# Substitutions in a nanobody directed at a Paenibacillaceae HTH cro/C1-type protein

The target, an HTH cro/C1-type domain-containing protein: MIMKFGAIMQACRERAGLSQEQMAERLHRTQSCISKIEKDKKVPDMSTFLLWVEATGAKDVAVAFLCGMDGISIMQNVMQFVGG

The starting nanobody (VHH): EVQLVESGGGLVQAGESLRLSCAASGSTSSIYLWGWYRQPPGKQREGVAAIGWLGTTSYAESVKGRFAISKANAKNTVYLQMNSLRPEDTAVYYCKVDSGSGSYWGQGTQVTVSS

The two are predicted to dock like this:
Amino acid sequence: MIMKFGAIMQACRERAGLSQEQMAERLHRTQSCISKIEKDKKVPDMSTFLLWVEATGAKDVAVAFLCGMDGISIMQNVMQFVGG
Amino acid sequence: EVQLVESGGGLVQAGESLRLSCAASGSTSSIYLWGWYRQPPGKQREGVAAIGWLGTTSYAESVKGRFAISKANAKNTVYLQMNSLRPEDTAVYYCKVDSGSGSYWGQGTQVTVSS
């Protein structure tokens, strides 16, 4: 199964210590929009995904994505900081 | 350990333009997000524009098409070009950065738009 980006985006936000409201404020979106994206109820466009990764300081995810890594590989890299 | 200095504010008439600058100094290599915020009189501070280290931008709906954020990496400076100014844009404008060592705010610069 192809990993959906909602989990990666939520992991980035939580790793950065940001609430959904704080994330929404940085991206100029509503908290509801952030929640829907994290639950895969709304598909983010490329600019939203990139700014999300930038706003959470997730340079490892940004580099992996730009280098063509798939979502599973990206999530595995993010999960190593959570002890998993 | 990052210091921010805003400049470029002032009094202008509706329809005119201003360009705000925010010069960063200190440990600037770890900055990953630059933002402009504003606090209108008697209102809560609100986000205006943001730019990430890859150059991705975002804007509040109220300023889209009129304001443009940019950065000059060689100068460690972020800009906010404000065109077609309206009295509702009157506020103290703040620069903010998010970095690996924390978030930092500038002192703010007053922008006043008269009709």
């Amino acid at each position: 199964m192809i990993m959906k980006f909602g989990a990666i985006m939520q992991a980035c936000r939580e790793r950065a210590g940001l609430s959904q409201e704080q994330m929404a404020e940085r991206l100029h979106r509503t908290q509801s929009c952030i929640s829907k994206i994290e639950k895969d109820k709304k598909v983010p466009d490329m600019s939203t995904f990139l700014l999300w990764v930038e706003a959470t300081g997730a340079k490892d995810v940004a580099v992996a994505f730009l280098c063509g890594m798939d979502g599973i590989s990206i999530m595995q890299n993010v999960m190593q900081f959570v002890g998993g | 350990e990052v210091q921010l200095v805003e400049s470029g504010g002032g009094l202008v008439q509706a329809g005119e333009s201003l360009r705000l600058s925010c010069a960063a100094s200190g440990s600037t290599s770890s900055i990953y997000l630059w933002g402009w915020y504003r606090q209108p009189p008697g209102k809560q501070r609100e986000g205006v524009a943001a730019i990430g280290w890859l150059g991705t931008t975002s804007y509040a709906e109220s300023v889209k098409g009129r304001f443009a954020i940019s950065k000059a990496n060689a100068k460690n400076t972020v800009y906010l070009q404000m065109n077609s100014l309206r009295p509702e844009d009157t506020a103290v404008y703040y620069c903010k950065v998010d970095s690996g060592s924390g978030s930092y705010w500038g002192q703010g610069t007053q922008v006043t738009v008269s009709s």

Residues are numbered sequentially along each chain, without an antibody numbering scheme. All structures and outcomes here come from computation, and none has been measured.

The site comprises the target's helical residues E25, R26, L27, S47, L50, L51, V53 to T56, K59 and A62, with H28, G57 and A58 in loops. The nanobody's CDR1 lies against target A55 to G57, while CDR2 reaches target E54, L51 and H28. Framework Y37 hydrogen-bonds to target E25, and D98 in CDR3 forms a salt bridge with target R26. Each step alters the working design, the best one so far.

Step 1. The first substitution is Y to W at position 32 in CDR1, where tyrosine packs against target A55, T56 and G57. The variant ranks better and becomes the working design. W32 keeps target T56 and G57 but leaves A55, and nanobody Y37 loses its hydrogen bond to target E25. The broader ring may cover this patch better, though the contacts do not explain the gain.

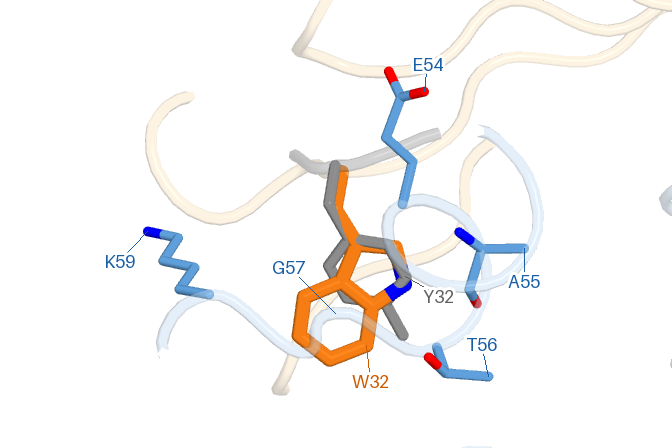
Y to W at position 32 near target E54 to G57 and K59, with the old side chain gray, the new one orange and target residues blue. Only one of the repeated predictions is pictured each time, with dashes for its possible hydrogen bonds; the text goes by what most predictions agree on, which may be fewer bonds.

Step 2. G to N at position 52 adds a side chain in CDR2, where glycine only grazes target L51 and E54. This is predicted to be very harmful, and it is dropped. The model cannot place the variant with confidence. There may be no room for a side chain, or the loop may need glycine's backbone freedom.

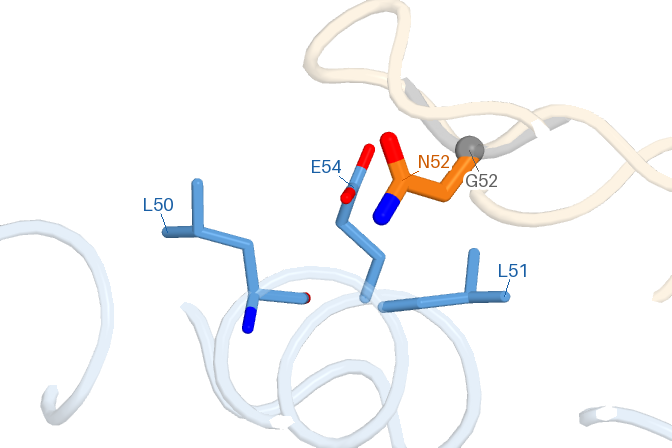
G to N at position 52, overlaid on the earlier pose, with target L50, L51 and E54.

Step 3. L to F at position 54 comes with S to N at position 58. The leucine packs on target E54 and L66 and bonds to E54 through its backbone, while the serine hydrogen-bonds to target H28 and the L27 backbone. The pair ranks far worse and is discarded. No reliable pose emerges, and either larger side chain could be crowding the target.

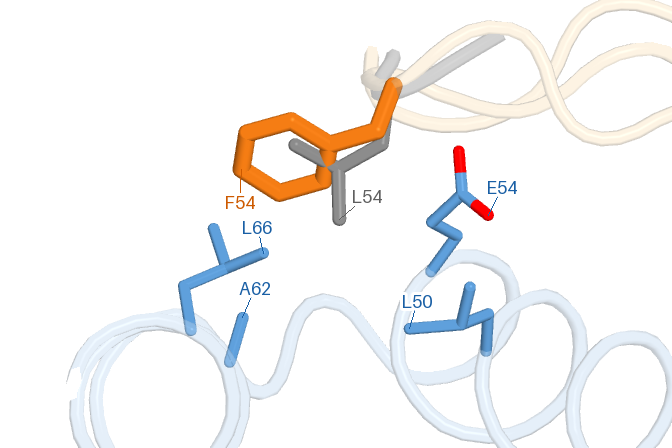
L to F at position 54, overlaid on the earlier pose, with target L50, E54, A62 and L66.

Step 4. W to L at position 53 joins S to V at position 58. The tryptophan rests on target E54, K59 and A62, with a backbone bond to E54, and the serine bonds to target L27 and H28. The modelled interface deteriorates sharply, so neither is kept. The binding mode becomes uncertain. Leucine offers less surface and valine has no hydroxyl, and either loss might be responsible.

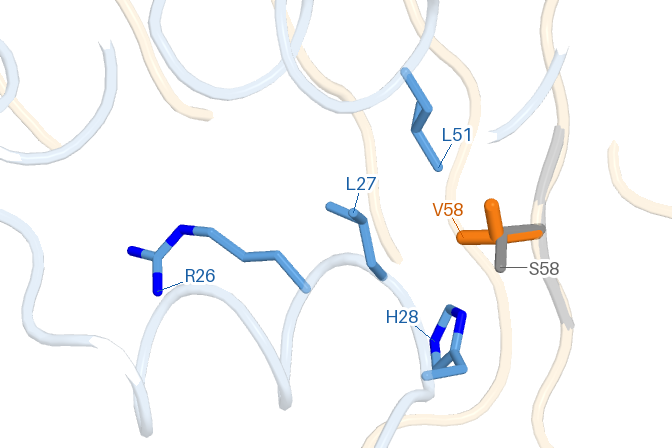
S to V at position 58, overlaid on the earlier pose, with target R26, L27, H28 and L51.

Step 5. Next come T to N at position 56 and T to K at position 57. Nanobody T56 packs on target S47, L50 and L51 and hydrogen-bonds to E54, whereas T57 just brushes target L51. The pair is expected to reduce affinity greatly and is set aside. No dependable pose results. Asparagine lacks threonine's methyl group and may suit the leucines poorly, but the lysine could also contribute.

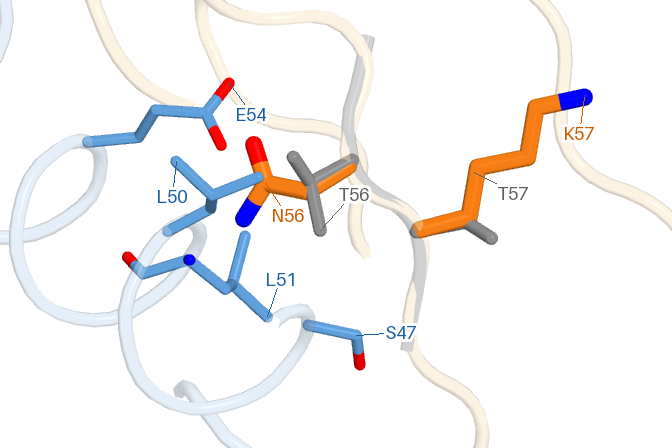
T to N at position 56 and T to K at position 57, overlaid on the earlier pose, with target S47, L50, L51 and E54.

Step 6. S to D at position 103 replaces a CDR3 serine in faint contact with target R26. It is predicted to be harmless but no better, so serine stays. D103 forms a salt bridge with R26. That arginine already pairs with nanobody D98, and another acid may only repay the cost of shedding its water.

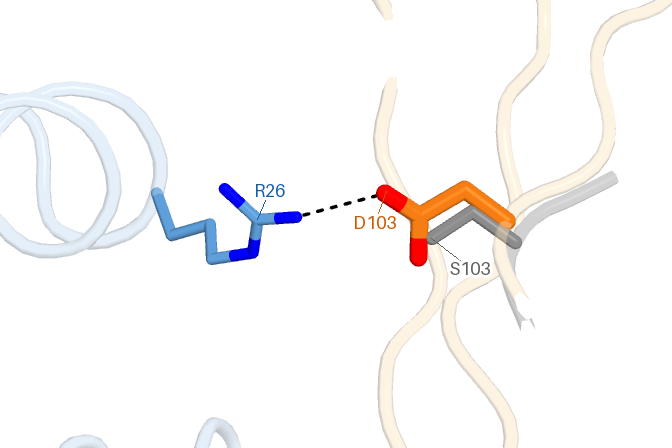
S to D at position 103, with target R26.

Step 7. L to V at position 54 is paired with T to Y at position 57. The leucine lies on target E54 and L66, and the threonine skims target L51. The change is predicted to destabilize the complex severely and is not adopted. The nanobody has no trustworthy placement. Valine's branching near the backbone or tyrosine's bulk might disturb CDR2.

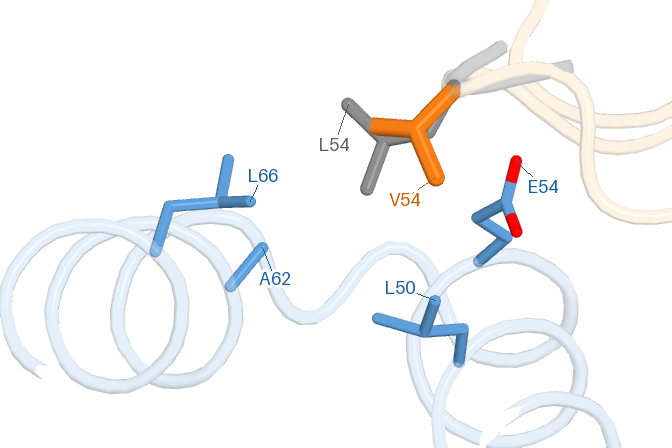
L to V at position 54, overlaid on the earlier pose, with target L50, E54, A62 and L66.

Step 8. W to H at position 32 accompanies Y to R at position 59. The tryptophan packs on target T56 and G57, and the tyrosine is at the edge of target H28. The modelled interface improves, and both enter the working design. H32 still packs on G57 and now hydrogen-bonds to the target E54 backbone, while R59 remains peripheral. The new bond is a plausible cause, though the substitutions are not tested separately.

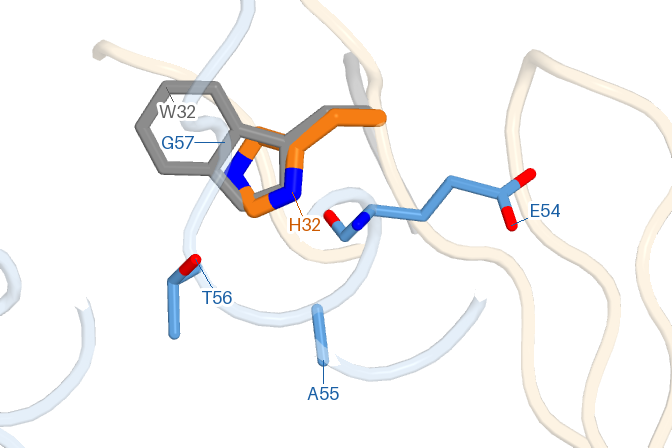
W to H at position 32, with target E54, A55, T56 and G57.

Step 9. G to N at position 52 is now combined with L to N at position 54. The glycine sits lightly against target L51 and E54, and the leucine packs on E54 and bonds to it through its backbone. The variant ranks far worse and is dropped. Its pose is unresolved. N52 alone does as much in step 2, so little can be learned about N54.

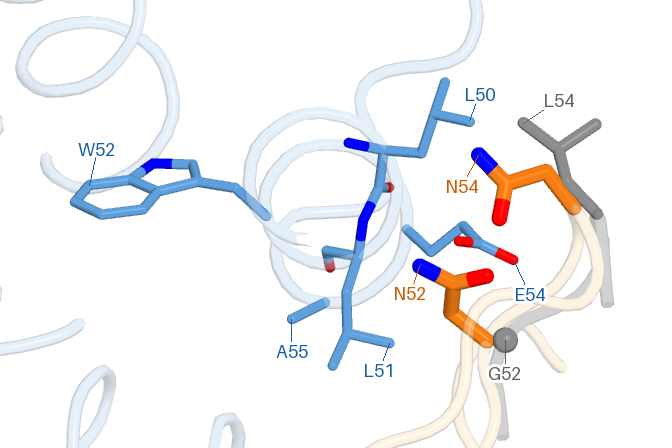
G to N at position 52 and L to N at position 54, overlaid on the earlier pose, with target L50, L51, W52, E54 and A55.

Step 10. The substitutions are H to E at position 32 and D to E at position 98. The histidine contacts target G57 and the E54 backbone, and the aspartate pairs with target R26. Together they are predicted to be very harmful, and neither is retained. The model settles on no credible pose. A charged E32 cannot donate histidine's hydrogen bond and may repel target E54, while the longer E98 might misalign the salt bridge.

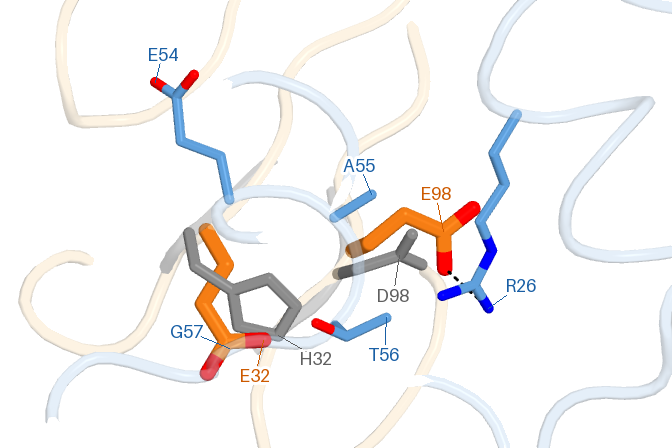
H to E at position 32 and D to E at position 98, with target R26 and E54 to G57.

Step 11. H to Y at position 32 comes with S to D at position 103. The histidine bonds to the target E54 backbone and packs on G57, and the serine grazes target R26. Affinity is expected to fall steeply, so the working design stands. Y32 packs on target A55 and G57 without the backbone bond, and D103 bridges to R26. Since D103 is neutral in step 6, losing histidine is the likelier cause, although the background differs.

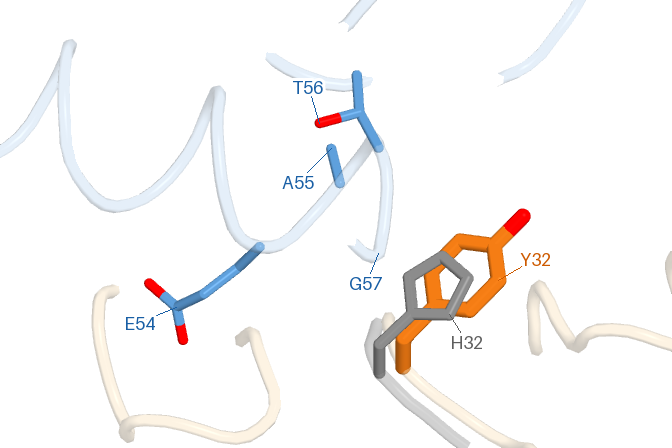
H to Y at position 32, with target E54, A55, T56 and G57.

Step 12. T to V at position 56 is tried with S to R at position 58. The threonine packs on target S47, L50 and L51 and bonds to E54, while the serine bonds to target L27 and H28. The modelled interface deteriorates badly, and the pair is discarded. No convincing pose remains. Both hydroxyls are gone, and arginine may be too long for the space beside H28.

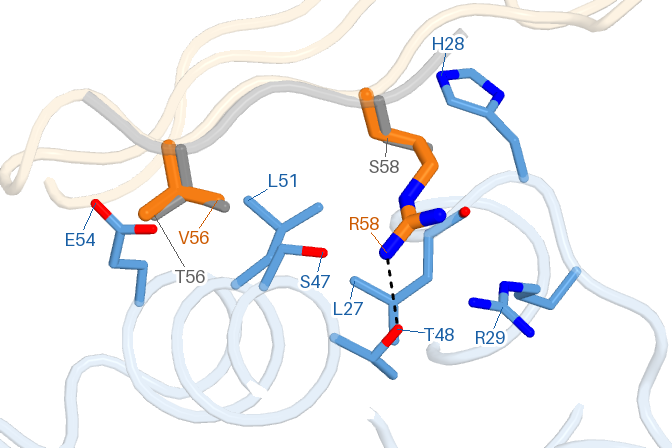
T to V at position 56 and S to R at position 58, with target L27, H28, R29, S47, T48, L51 and E54.

Step 13. G to R at position 52 alters only the glycine beside target L51 and E54. It is predicted to destabilize the complex strongly, and glycine stays. Again the placement is unreliable. Arginine could in principle pair with E54, yet it fares like asparagine, which suggests that space or backbone shape matters more than charge here.

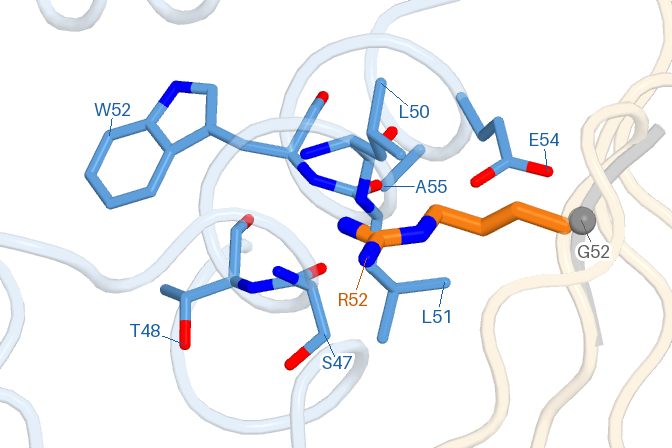
G to R at position 52, overlaid on the earlier pose, with target S47, T48, L50, L51, W52, E54 and A55.

Step 14. R to Y at position 59 restores the original residue, alongside S to V at position 103. The arginine and serine make only marginal contact with target H28 and R26, respectively. The pair is expected to enhance affinity and is carried forward. Both new residues remain marginal, but nanobody K96 gains a salt bridge with target E25. The benefit may be indirect and cannot be assigned to either substitution.

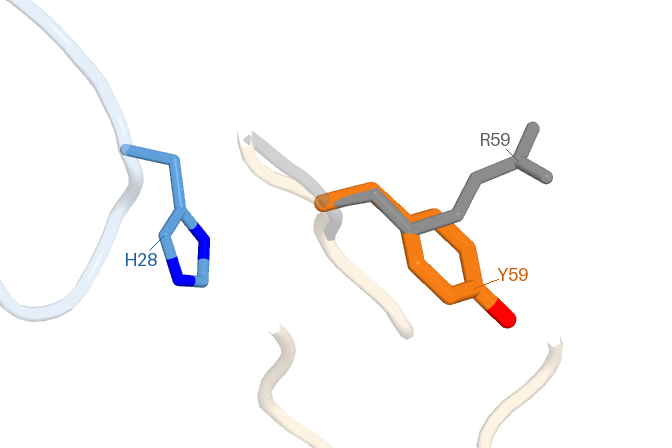
R to Y at position 59, with target H28.

Step 15. G to T at position 52 joins T to H at position 56. The glycine skims target L51 and E54, and the threonine packs on target S47, L50 and L51 while bonding to E54. The variant ranks far worse and is left behind. Its docking is uncertain. Both substitutions add bulk near L51, and either could push CDR2 away.

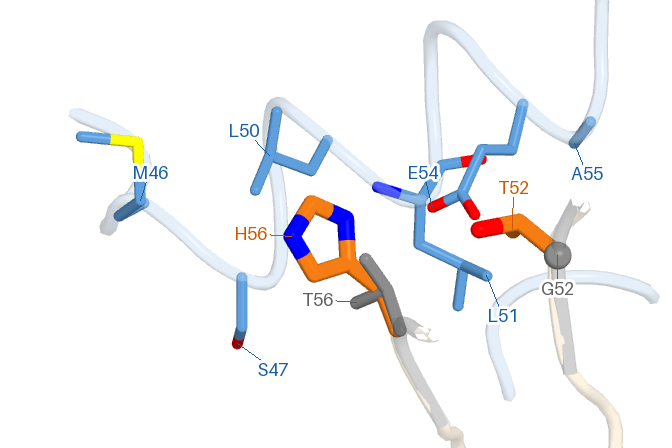
G to T at position 52 and T to H at position 56, overlaid on the earlier pose, with target M46, S47, L50, L51, E54 and A55.

Step 16. T to V at position 56, by itself, exchanges a hydroxyl for a methyl in the residue that packs on target S47, L50 and L51 and bonds to E54. This is predicted to be very harmful, so threonine stays. V56 keeps the packing but loses the bond, and nanobody A49 loses its backbone bond to target H28. Because the two side chains are so similar in shape, the hydroxyl is probably what matters.

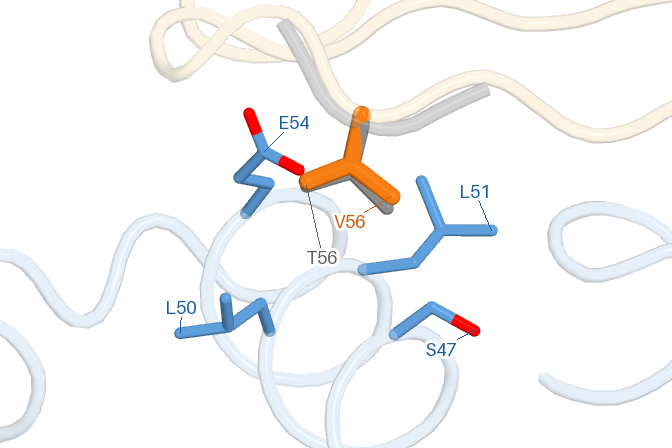
T to V at position 56, with target S47, L50, L51 and E54.

Step 17. G to I at position 52 is combined with S to R at position 58. The glycine is next to target L51 and E54, and the serine bonds to target H28 and the L27 backbone. A large loss of affinity is expected, and neither is kept. The model finds no secure pose, consistent with crowding at either position.

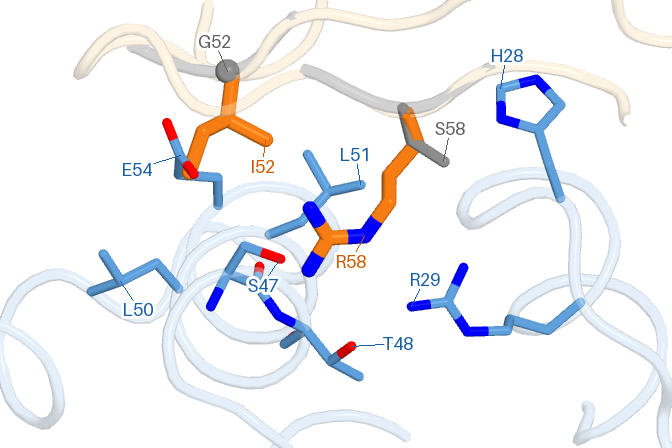
G to I at position 52 and S to R at position 58, overlaid on the earlier pose, with target H28, R29, S47, T48, L50, L51 and E54.

Step 18. S to G at position 58 removes the side chain from the residue that bonds to target L27 and H28. The variant ranks worse, and serine is retained. G58 only brushes target H28 and L51, and nanobody Y37 loses its bond to target E25. The pose survives, so the penalty probably reflects the missing hydrogen bonds.

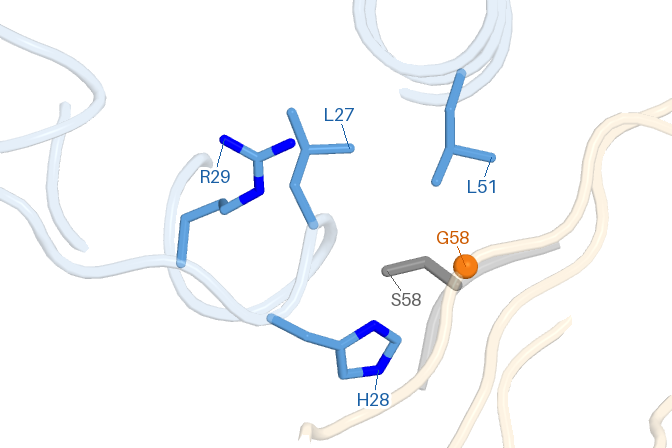
S to G at position 58, with target L27, H28, R29 and L51.

The best design overall comes from step 14. It carries Y to H at position 32 and S to V at position 103, ranks far better than the start, and has a confidently predicted interface.

Its sequence is: EVQLVESGGGLVQAGESLRLSCAASGSTSSIHLWGWYRQPPGKQREGVAAIGWLGTTSYAESVKGRFAISKANAKNTVYLQMNSLRPEDTAVYYCKVDSGSGVYWGQGTQVTVSS

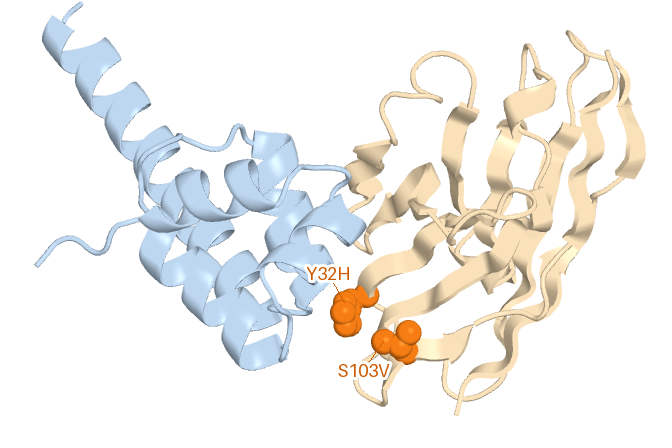
The final complex, with the target pale blue, the nanobody pale orange and side chains that differ from the start as orange spheres.

The predictions favor a binder that surrounds target E54 with hydrogen bonds: to its backbone from H32, and from the CDR2 backbone at positions 53 to 55 and the T56 side chain. Histidine appears to suit position 32 best of the residues tried. Position 52 favors glycine, position 56 a threonine that combines its hydroxyl with packing on target L50 and L51, and position 58 a small serine that bonds to target L27 and H28.

The modelled interface also rests on W53 against target V53, K59 and A62, on L54 against target E54, and on salt bridges from D98 and K96 to target R26 and E25. None of these nanobody residues is changed alone, so their exact requirements remain open. The predictions argue against adding a side chain at position 52 or removing the hydroxyls at 56 and 58, and they show no benefit from an extra acid beside target R26.